# A nanobody against a Chloroflexota HAD family hydrolase

A histidine on a helix marks this site on the target, a HAD family hydrolase from a Chloroflexota bacterium. The site also includes a short hydrophobic strand and several acidic loop residues. All structures and binding effects described here are computed, not measured.

Target sequence: MAVAGRPAGRSGGSRIVEHRQRNILRSAPPNGARARRRAVVFDFDGTLVDSYPLIEAAFSTVMRKHALDERARALFRQSRGLPLPEQMRRVSPDLWEDLVATYRRADSRLGPAQVFRGIPTLVRTLRQRGVQLGVVSCKRRVLVETELEGIGLHRYFDVIIGYEDVSPPKPAPDPLLAAINHLELPLGSALYVGDSLVDMETGQAARVRTVLAAWGHSAEMNGEFARYRLRALRPRDLLALVDDLGPNGHQHAA

Starting nanobody: QVQLVESGGGVVQPGRSLRLSCAASGFTFGISAMGWYRQAPGKQRELVASIDGLGDDINYADSVKGRFTISRDNSKNTMYLQMNSLKPEDTAVYYCARSKKNFSPDPEYFAYWGQGTQVTVSS

Structure prediction before any mutation:
């Protein structure tokens, strides 16, 4: 249902130099030969930022405070990619609200995750090539934005969908479809990149070409990823996959 | 395709009120930052108010704070501008705008515009 549509300050105040501009002019397609419009939509945790060490540290605090054992950690890890409340319900249906609260307090005291090596160069390269960029995450959008600002990449993204923005959340296709619809692109012009089984299920449900981000911790999980043959071992491997989108691309086994 | 249709403009005396509406279609309205702009004759288009998709981040130009209220009803795909205590300086064509970055009400990113509705405040 995505529609490839058309189209569109400054905190400085009421009269900063025209809001630039030619936003009205941008609502119309440019003249001349039109390059194929394409997008890459990313998951955030474990895909753009190397956040699982911090996530594990926060969960270790939850385990200590609530006297949970390693069975709880296994349940937490098995549910990677789901929203935090749903992960904690799987750990303990009776305590999940307390577990979420403890996790969030512990997480708030940790520093931000580091960006994965190669991601900043990839993001800038994709932008230079006119590729639109998005994030679809089970994390709250404001937290995604803050972390992107902290690593200098926020300005490159055209759409950010967080946990609060679209229901139902991943693995339902709805957040991914909303992101692509916002970009006004057909589904065949977009690539979804994630590191979890939840991401693979999301992309499959949305009928969007989906790439396993195999450069982080989730790539080492288990054989459940074996059936997902479209994968990138390094962020830069996505460039060739983006080039294959659209009518002139080569079809890979999806 | 993105469509934004403004309504509710008119001619009123100073001190009166008007309510503008923007009916939106062709995109997922509830995730999109939206804004109201105005352009008076001979002047540059300026931001009047902006609102994020959830209605949590609202900004006003200093000249309208306390008099204008932006709001949205995501179930109706409609944004509103309640304009109270209107002044002759508020005379302008008012435009509904959608941000091309769903999360950002920064004026730099507004790219999709309606045709506008005239508001005239004159004695």
């Amino acid at each position: 249902m995505a529609v490839a549509g058309r189209p569109a300050g400054r905190s400085g105040g009421s009269r900063i130099v025209e809001h630039r501009q030619r936003n009205i002019l941008r609502s119309a397609p440019p003249n001349g030969a039109r390059a194929r419009r394409r997008a890459v939509v990313f998951d955030f945790d474990g895909t753009l930022v190397d956040s699982y060490p911090l996530i594990e540290a926060a969960f270790s605090t939850v385990m200590r405070k609530h006297a949970l054992d390693e069975r709880a950690r296994a349940l937490f890890r098995q549910s990677r990619g789901l929203p935090l409340p749903e992960q904690m319900r799987r750990v303990s249906p009776d305590l999940w609200e307390d577990l979420v609260a403890t996790y969030r307090r512990a997480d708030s005291r940790l520093g931000p995750a580091q960006v994965f090596r190669g991601i900043p160069t990839l993001v800038r390269t994709l932008r230079q090539r006119g590729v639109q960029l998005g994030v679809v995450s089970c994390k709250r959008r404001v937290l995604v934005e803050t972390e992107l600002e902290g690593i200098g990449l926020h300005r490159y993204f055209d759409v950010i969908i967080g946990y609060e923005d679209v229901s139902p959340p991943k693995p339902a296709p709805d957040p991914l479809l909303a992101a692509i619809n916002h970009l006004e692109l057909p589904l065949g012009s977009a690539l979804y990149v994630g590191d979890s089984l939840v991401d693979m299920e999301t992309g499959q449900a949305a009928r969007v070409r989906t790439v396993l981000a195999a450069w982080g911790h989730s790539a080492e999980m288990n054989g459940e990823f074996a059936r997902y043959r479209l994968r990138a071992l390094r962020p830069r491997d996505l460039l060739a996959l983006v080039d294959d989108l659209g009518p002139n691309g080569h079809q890979h086994a999806a | 395709q993105v469509q934004l249709v403004e309504s509710g403009g008119g001619v009123v005396q100073p001190g009166r009120s008007l309510r503008l509406s923007c009916a939106a279609s062709g995109f997922t309205f509830g995730i999109s930052a939206m804004g109201w702009y105005r352009q008076a004759p001979g002047k540059q288009r300026e931001l009047v108010a902006s609102i994020d998709g959830l209605g949590d981040d609202i900004n006003y130009a200093d000249s309208v704070k306390g008099r204008f209220t932006i709001s949205r009803d995501n179930s109706k795909n409609t944004m509103y501008l309640q304009m109270n205590s209107l002044k002759p300086e508020d005379t302008a064509v008012y435009y509904c705008a959608r941000s091309k970055k769903n999360f950002s009400p920064d004026p730099e990113y507004f790219a999709y515009w309606g045709q506008g509705t005239q508001v005239t405040v004159s004695s």

Residues are numbered sequentially along each chain, without an antibody numbering scheme. The histidine is target H182, which initially takes hydrogen bonds from R98, K100 and N102 in the binder's CDR3 loop. Every mutation is in the binder, and each variant is compared with the parent sequence, the best design up to that point.

## The CDR3 and CDR2 loops

What happens when K100S shortens a CDR3 residue beside target H182?

Result: Predicted binding is much weaker. K100 hydrogen-bonds to target H182 through its backbone, whereas the serine variant has no reliably modelled position on the target. Serine has the same backbone, so that bond alone cannot explain the loss. A long, positive side chain may help hold the loop against this partly acidic site.

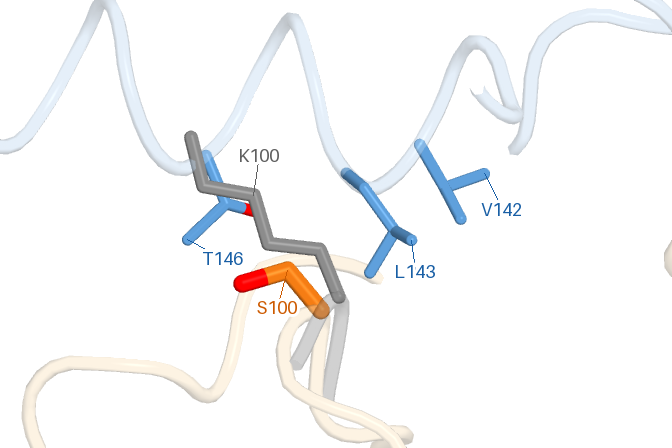
K100S is shown near target V142, L143 and T146, with the old binder overlaid on the new pose, the old side chain gray, the new one orange and target residues blue. Each close-up shows one of several predicted models, with close polar atoms joined by dashes; only those that persist from model to model count as bonds in the text.

Does removing a negative charge from CDR3 with D106S matter?

Result: Predicted binding is essentially unchanged. The binder shifts, but neither aspartate nor serine keeps a lasting contact with the target, and the mutation is not kept.

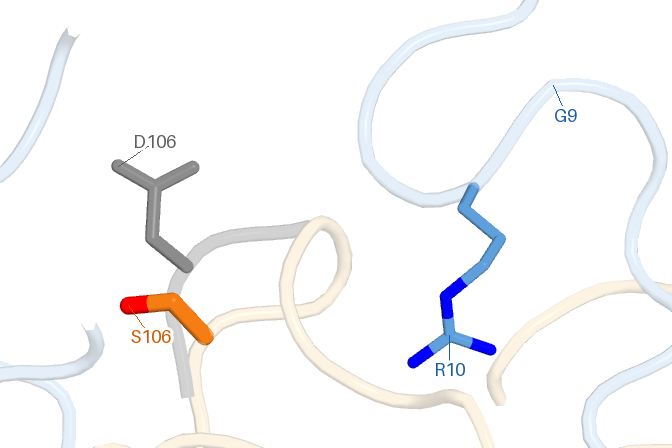
D106S is shown with target G9 and R10.

How does the site take two new arginines, L54R/N102R?

Result: The variant ranks far lower. In the parent sequence, L54 in CDR2 rests against target E164. Binder N102 lies against target V159 and H182 and hydrogen-bonds to H182 and the backbones of D158 and I160. With both arginines, no dependable binding mode emerges. A small amide plausibly fits the strand's edge better than a long, charged side chain, but either mutation could be responsible.

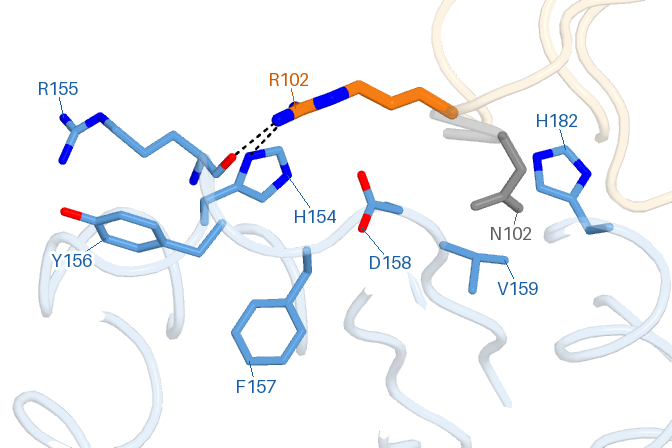
N102R is shown with target H154, R155, Y156, F157, D158, V159 and H182.

What does D106P/A111R do further along CDR3?

Result: The pair is predicted to diminish binding sharply. D106 has no stable partner and A111 only grazes target N23, yet the variant's placement becomes uncertain. Proline may restrict the loop, or arginine may be too bulky, and the two effects cannot be separated.

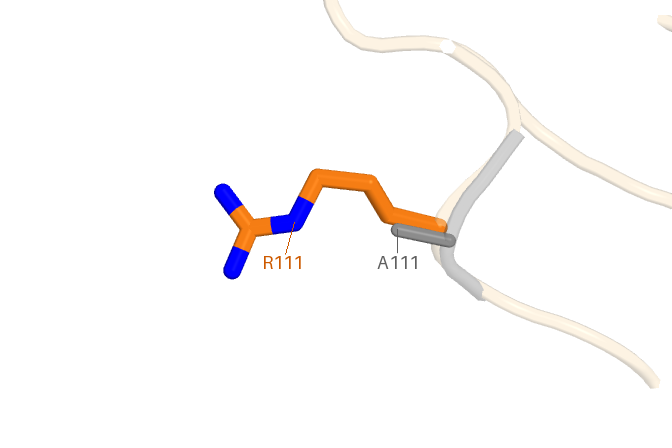
A111R is shown in an overlay of the old binder on the new pose, with no target residue near enough to draw.

What about an uncharged side chain there, A111M?

Result: Predicted binding is weaker. Alanine's light touch on target N23 gives way to a complex that cannot be modelled with confidence, which suggests that long side chains fit poorly here. The starting design remains the parent sequence.

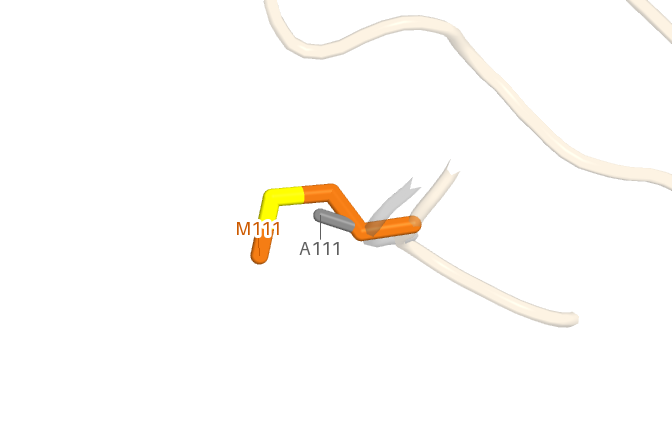
A111M is shown in overlay, with no target residue within drawing range.

## The helix carrying target N181 and H182

How does T28Y/K100R, which changes two residues facing this helix, fare?

Result: Predicted binding is stronger, and the variant becomes the parent sequence. T28 in CDR1 hydrogen-bonds to target N181. In the shifted complex, Y28 bonds to N181 through its backbone and also lies against target A178, a small nonpolar surface suited to a ring. R100 preserves lysine's positive charge and its backbone bond to target H182. This variant alone cannot assign the gain to either mutation.

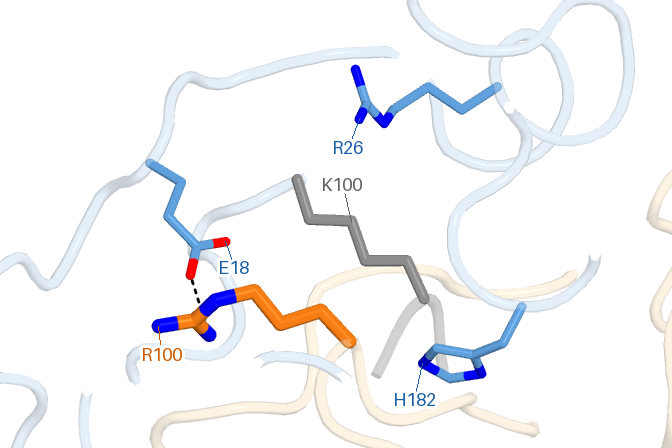
K100R is shown with target E18, R26 and H182.

## The later part of CDR3, with CDR1

Does trimming a CDR3 side chain with D106A make a difference?

Result: The variant ranks about level and is not carried forward. The binder moves, but alanine, like aspartate and serine, finds no steady partner. The charge at this position appears dispensable.

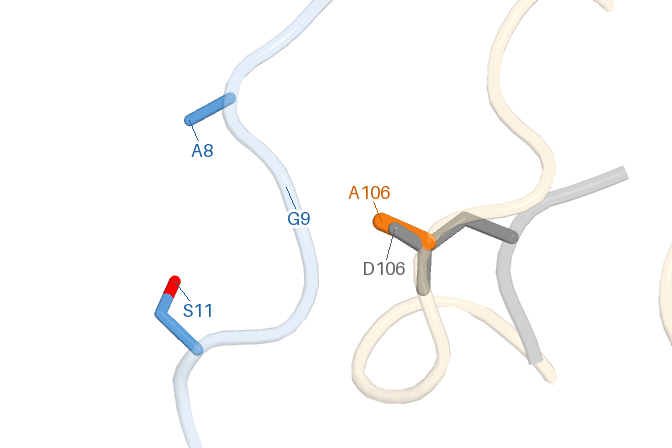
D106A is shown with target A8, G9 and S11.

What follows when P107K replaces the neighbouring proline?

Result: Predicted binding stays much the same. Exchanging a rigid ring for a flexible, positive side chain shifts the complex, but neither residue engages the target consistently. Proline stays.

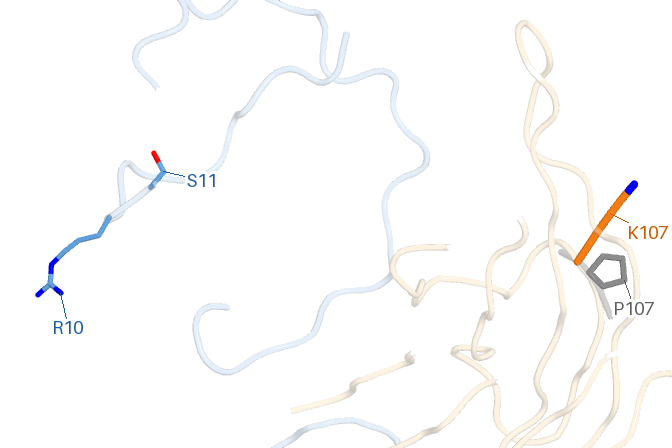
P107K is shown with target R10 and S11.

What comes of replacing a tyrosine in each of CDR1 and CDR3, Y28N/Y112W?

Result: The variant ranks lower. N28 only brushes target A178, giving up tyrosine's packing there and its backbone bond to target N181. Y112 rests against target R26 in the parent sequence, while W112 just reaches target E184 as the binder shifts. Both positions lose contact, so either could account for the drop.

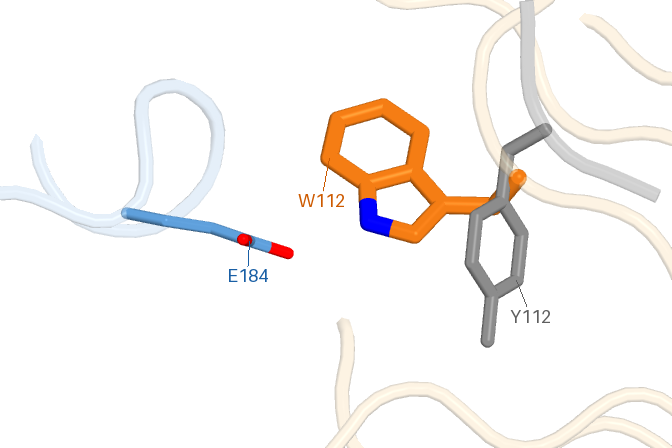
Y112W from the double variant is shown in overlay with target E184.

And what does Y112W do by itself?

Result: Predicted binding is about the same, and tyrosine is retained. The larger ring again trades packing against target R26 for a glancing contact with target E184. Since that trade is tolerated, the preceding loss probably comes from Y28N, alone or in combination with the tryptophan.

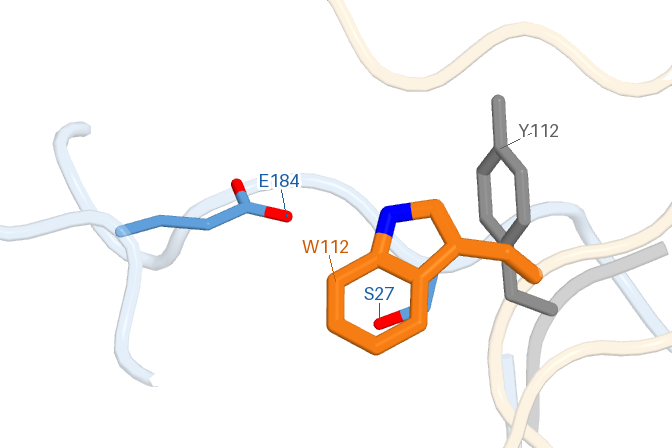
Y112W is shown in overlay with target S27 and E184.

How does CDR3 respond to the more polar pair P107E/F110T?

Result: These mutations are predicted to diminish binding. Neither position holds a target contact before or after, and binder I31 even gains packing against target H182 in the shifted complex. The contacts do not explain the loss. Proline's rigidity or phenylalanine's bulk may support the loop's shape.

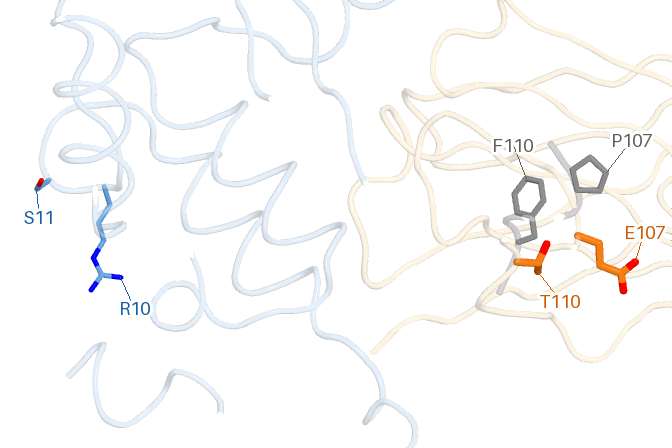
P107E/F110T is shown with target R10 and S11.

What is the effect of adding a short acidic side chain with A111D?

Result: The ranking hardly moves, so alanine stays. Its faint contacts in this parent sequence, with target A4 and R26, disappear as the binder shifts, and aspartate makes no lasting replacement. Set beside methionine, this hints that length matters more than polarity here, although the parent sequences differ.

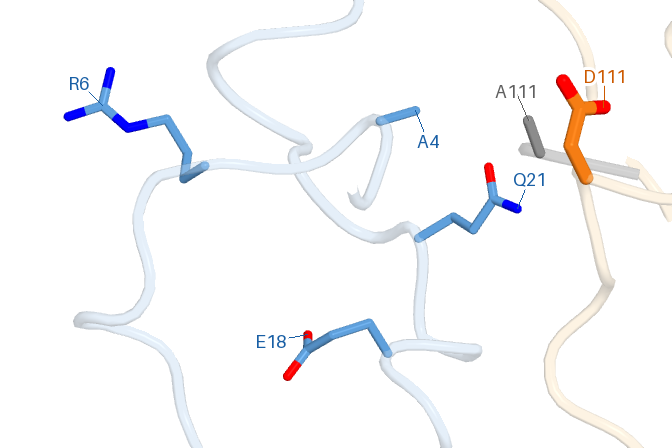
A111D is shown with target A4, R6, E18 and Q21.

## CDR2, CDR1 and the base of CDR3

What happens when D56T takes a negative charge out of CDR2?

Result: The mutation is predicted to boost binding and joins the parent sequence. Neither residue touches the target steadily, and the accompanying shift costs binder L54 its packing against target E164, so direct contacts do not account for the gain. One possibility is less long-range repulsion from acidic target residues such as E164 and D165.

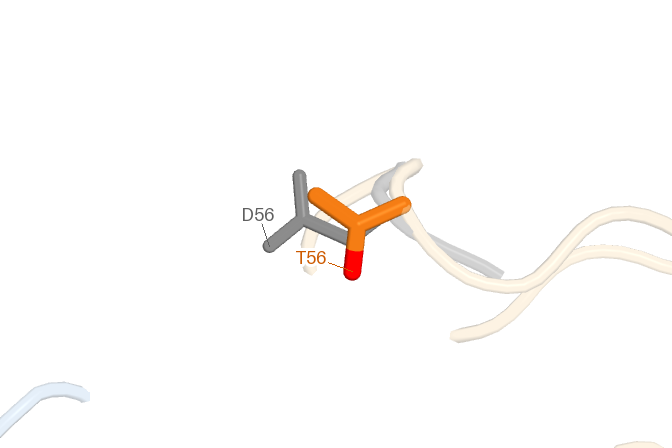
D56T is shown with no target residue close enough to draw.

What does an aromatic ring in CDR1, A33F, change?

Result: The variant ranks higher and is carried forward. Position 33 has no stable target contact with either side chain, but the binder settles differently. Its I31 gains packing against target H182, D52 regains the starting design's salt bridge to target R141, and L54 returns to target E164. Meanwhile, binder N102 loses its packing and backbone bond with H182. The ring may act indirectly, by adjusting how the loops sit together.

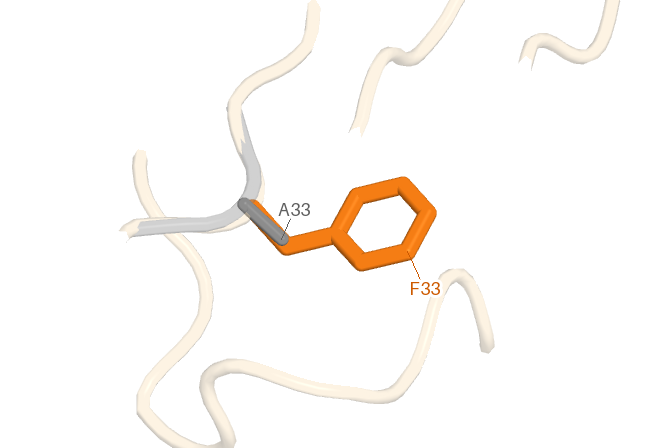
A33F is shown in overlay, with no target residue near enough to include.

How does Y28T, a return to the starting residue, compare?

Result: Predicted binding is little changed, and tyrosine is kept. Threonine gives up the packing against target A178 but still hydrogen-bonds to target N181. That bond, which the asparagine variant lacks, may matter more than the ring. The comparison also points to K100R as the likelier source of the earlier paired gain, though the surrounding sequence has since changed.

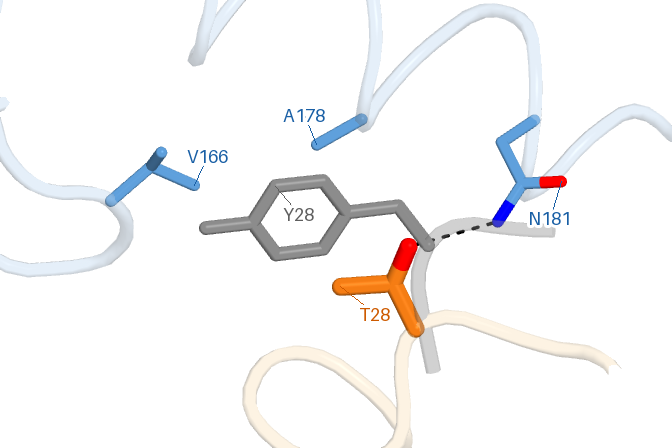
Y28T is shown with target V166, A178 and N181.

What if R98Y exchanges a charge for a ring at the base of CDR3?

Result: Predicted binding is weaker, so arginine stays. R98 forms a salt bridge with target E184 and hydrogen-bonds to both the backbone and side chain of target H182. In the shifted complex, tyrosine only leans against H182. Packing apparently cannot replace that network of charged and polar contacts.

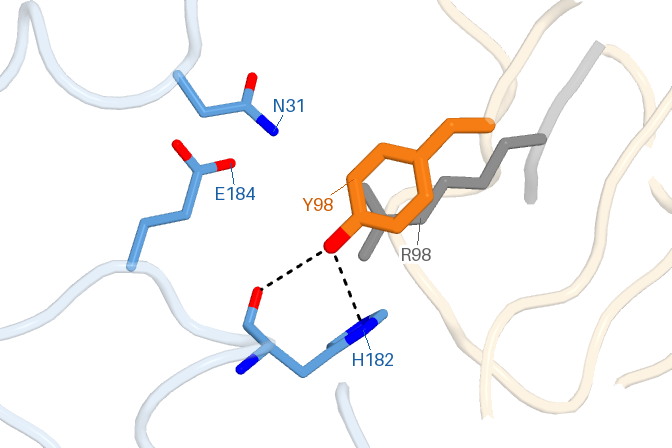
R98Y is shown with target N31, H182 and E184.

## The whole interface

The best design overall is T28Y/A33F/D56T/K100R. Its predicted binding is much stronger than the starting design's, and its interface is modelled with confidence.

Final nanobody: QVQLVESGGGVVQPGRSLRLSCAASGFYFGISFMGWYRQAPGKQRELVASIDGLGTDINYADSVKGRFTISRDNSKNTMYLQMNSLKPEDTAVYYCARSRKNFSPDPEYFAYWGQGTQVTVSS

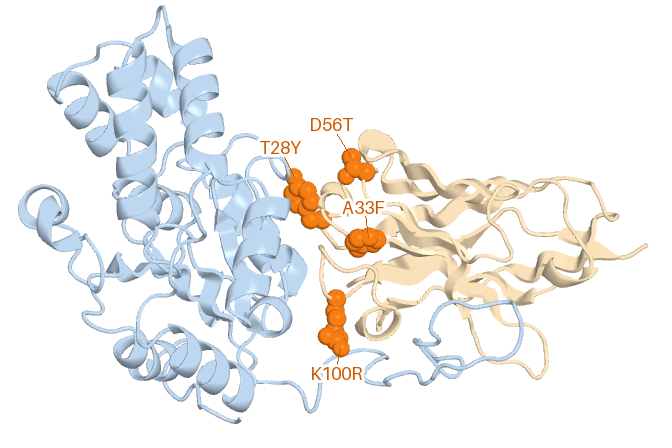
The final complex is shown with the target pale blue, the binder pale orange and the side chains of T28Y/A33F/D56T/K100R as orange spheres.

What does this target want from a binder?

The predictions favor a CDR3 that spans target H182 and the nearby strand. Arginine at binder position 98 links H182 to E184, and position 100 suits a long, positive side chain, even though R100 and K101 end up near the like-charged target R127. Binder K101 and N102 hydrogen-bond to the target's backbone, while F103 covers a patch including target H154, F157, V159 and I160. The case for keeping these three rests mainly on their contacts, since none is mutated alone.

In CDR1, the models favor tyrosine or threonine at 28 to bond with target N181, hydrophobic packing from I31, and phenylalanine over alanine at 33. In CDR2, they pair D52 with target R141 and L54 with target E164, and prefer neutral threonine to aspartate at 56.

The predictions argue against serine at 100, tyrosine at 98, methionine at 111 and probably asparagine at 28, as well as the pairs L54R/N102R, D106P/A111R and P107E/F110T. Positions 106, 107 and 112 tolerate the single mutations tried, with no predicted gain.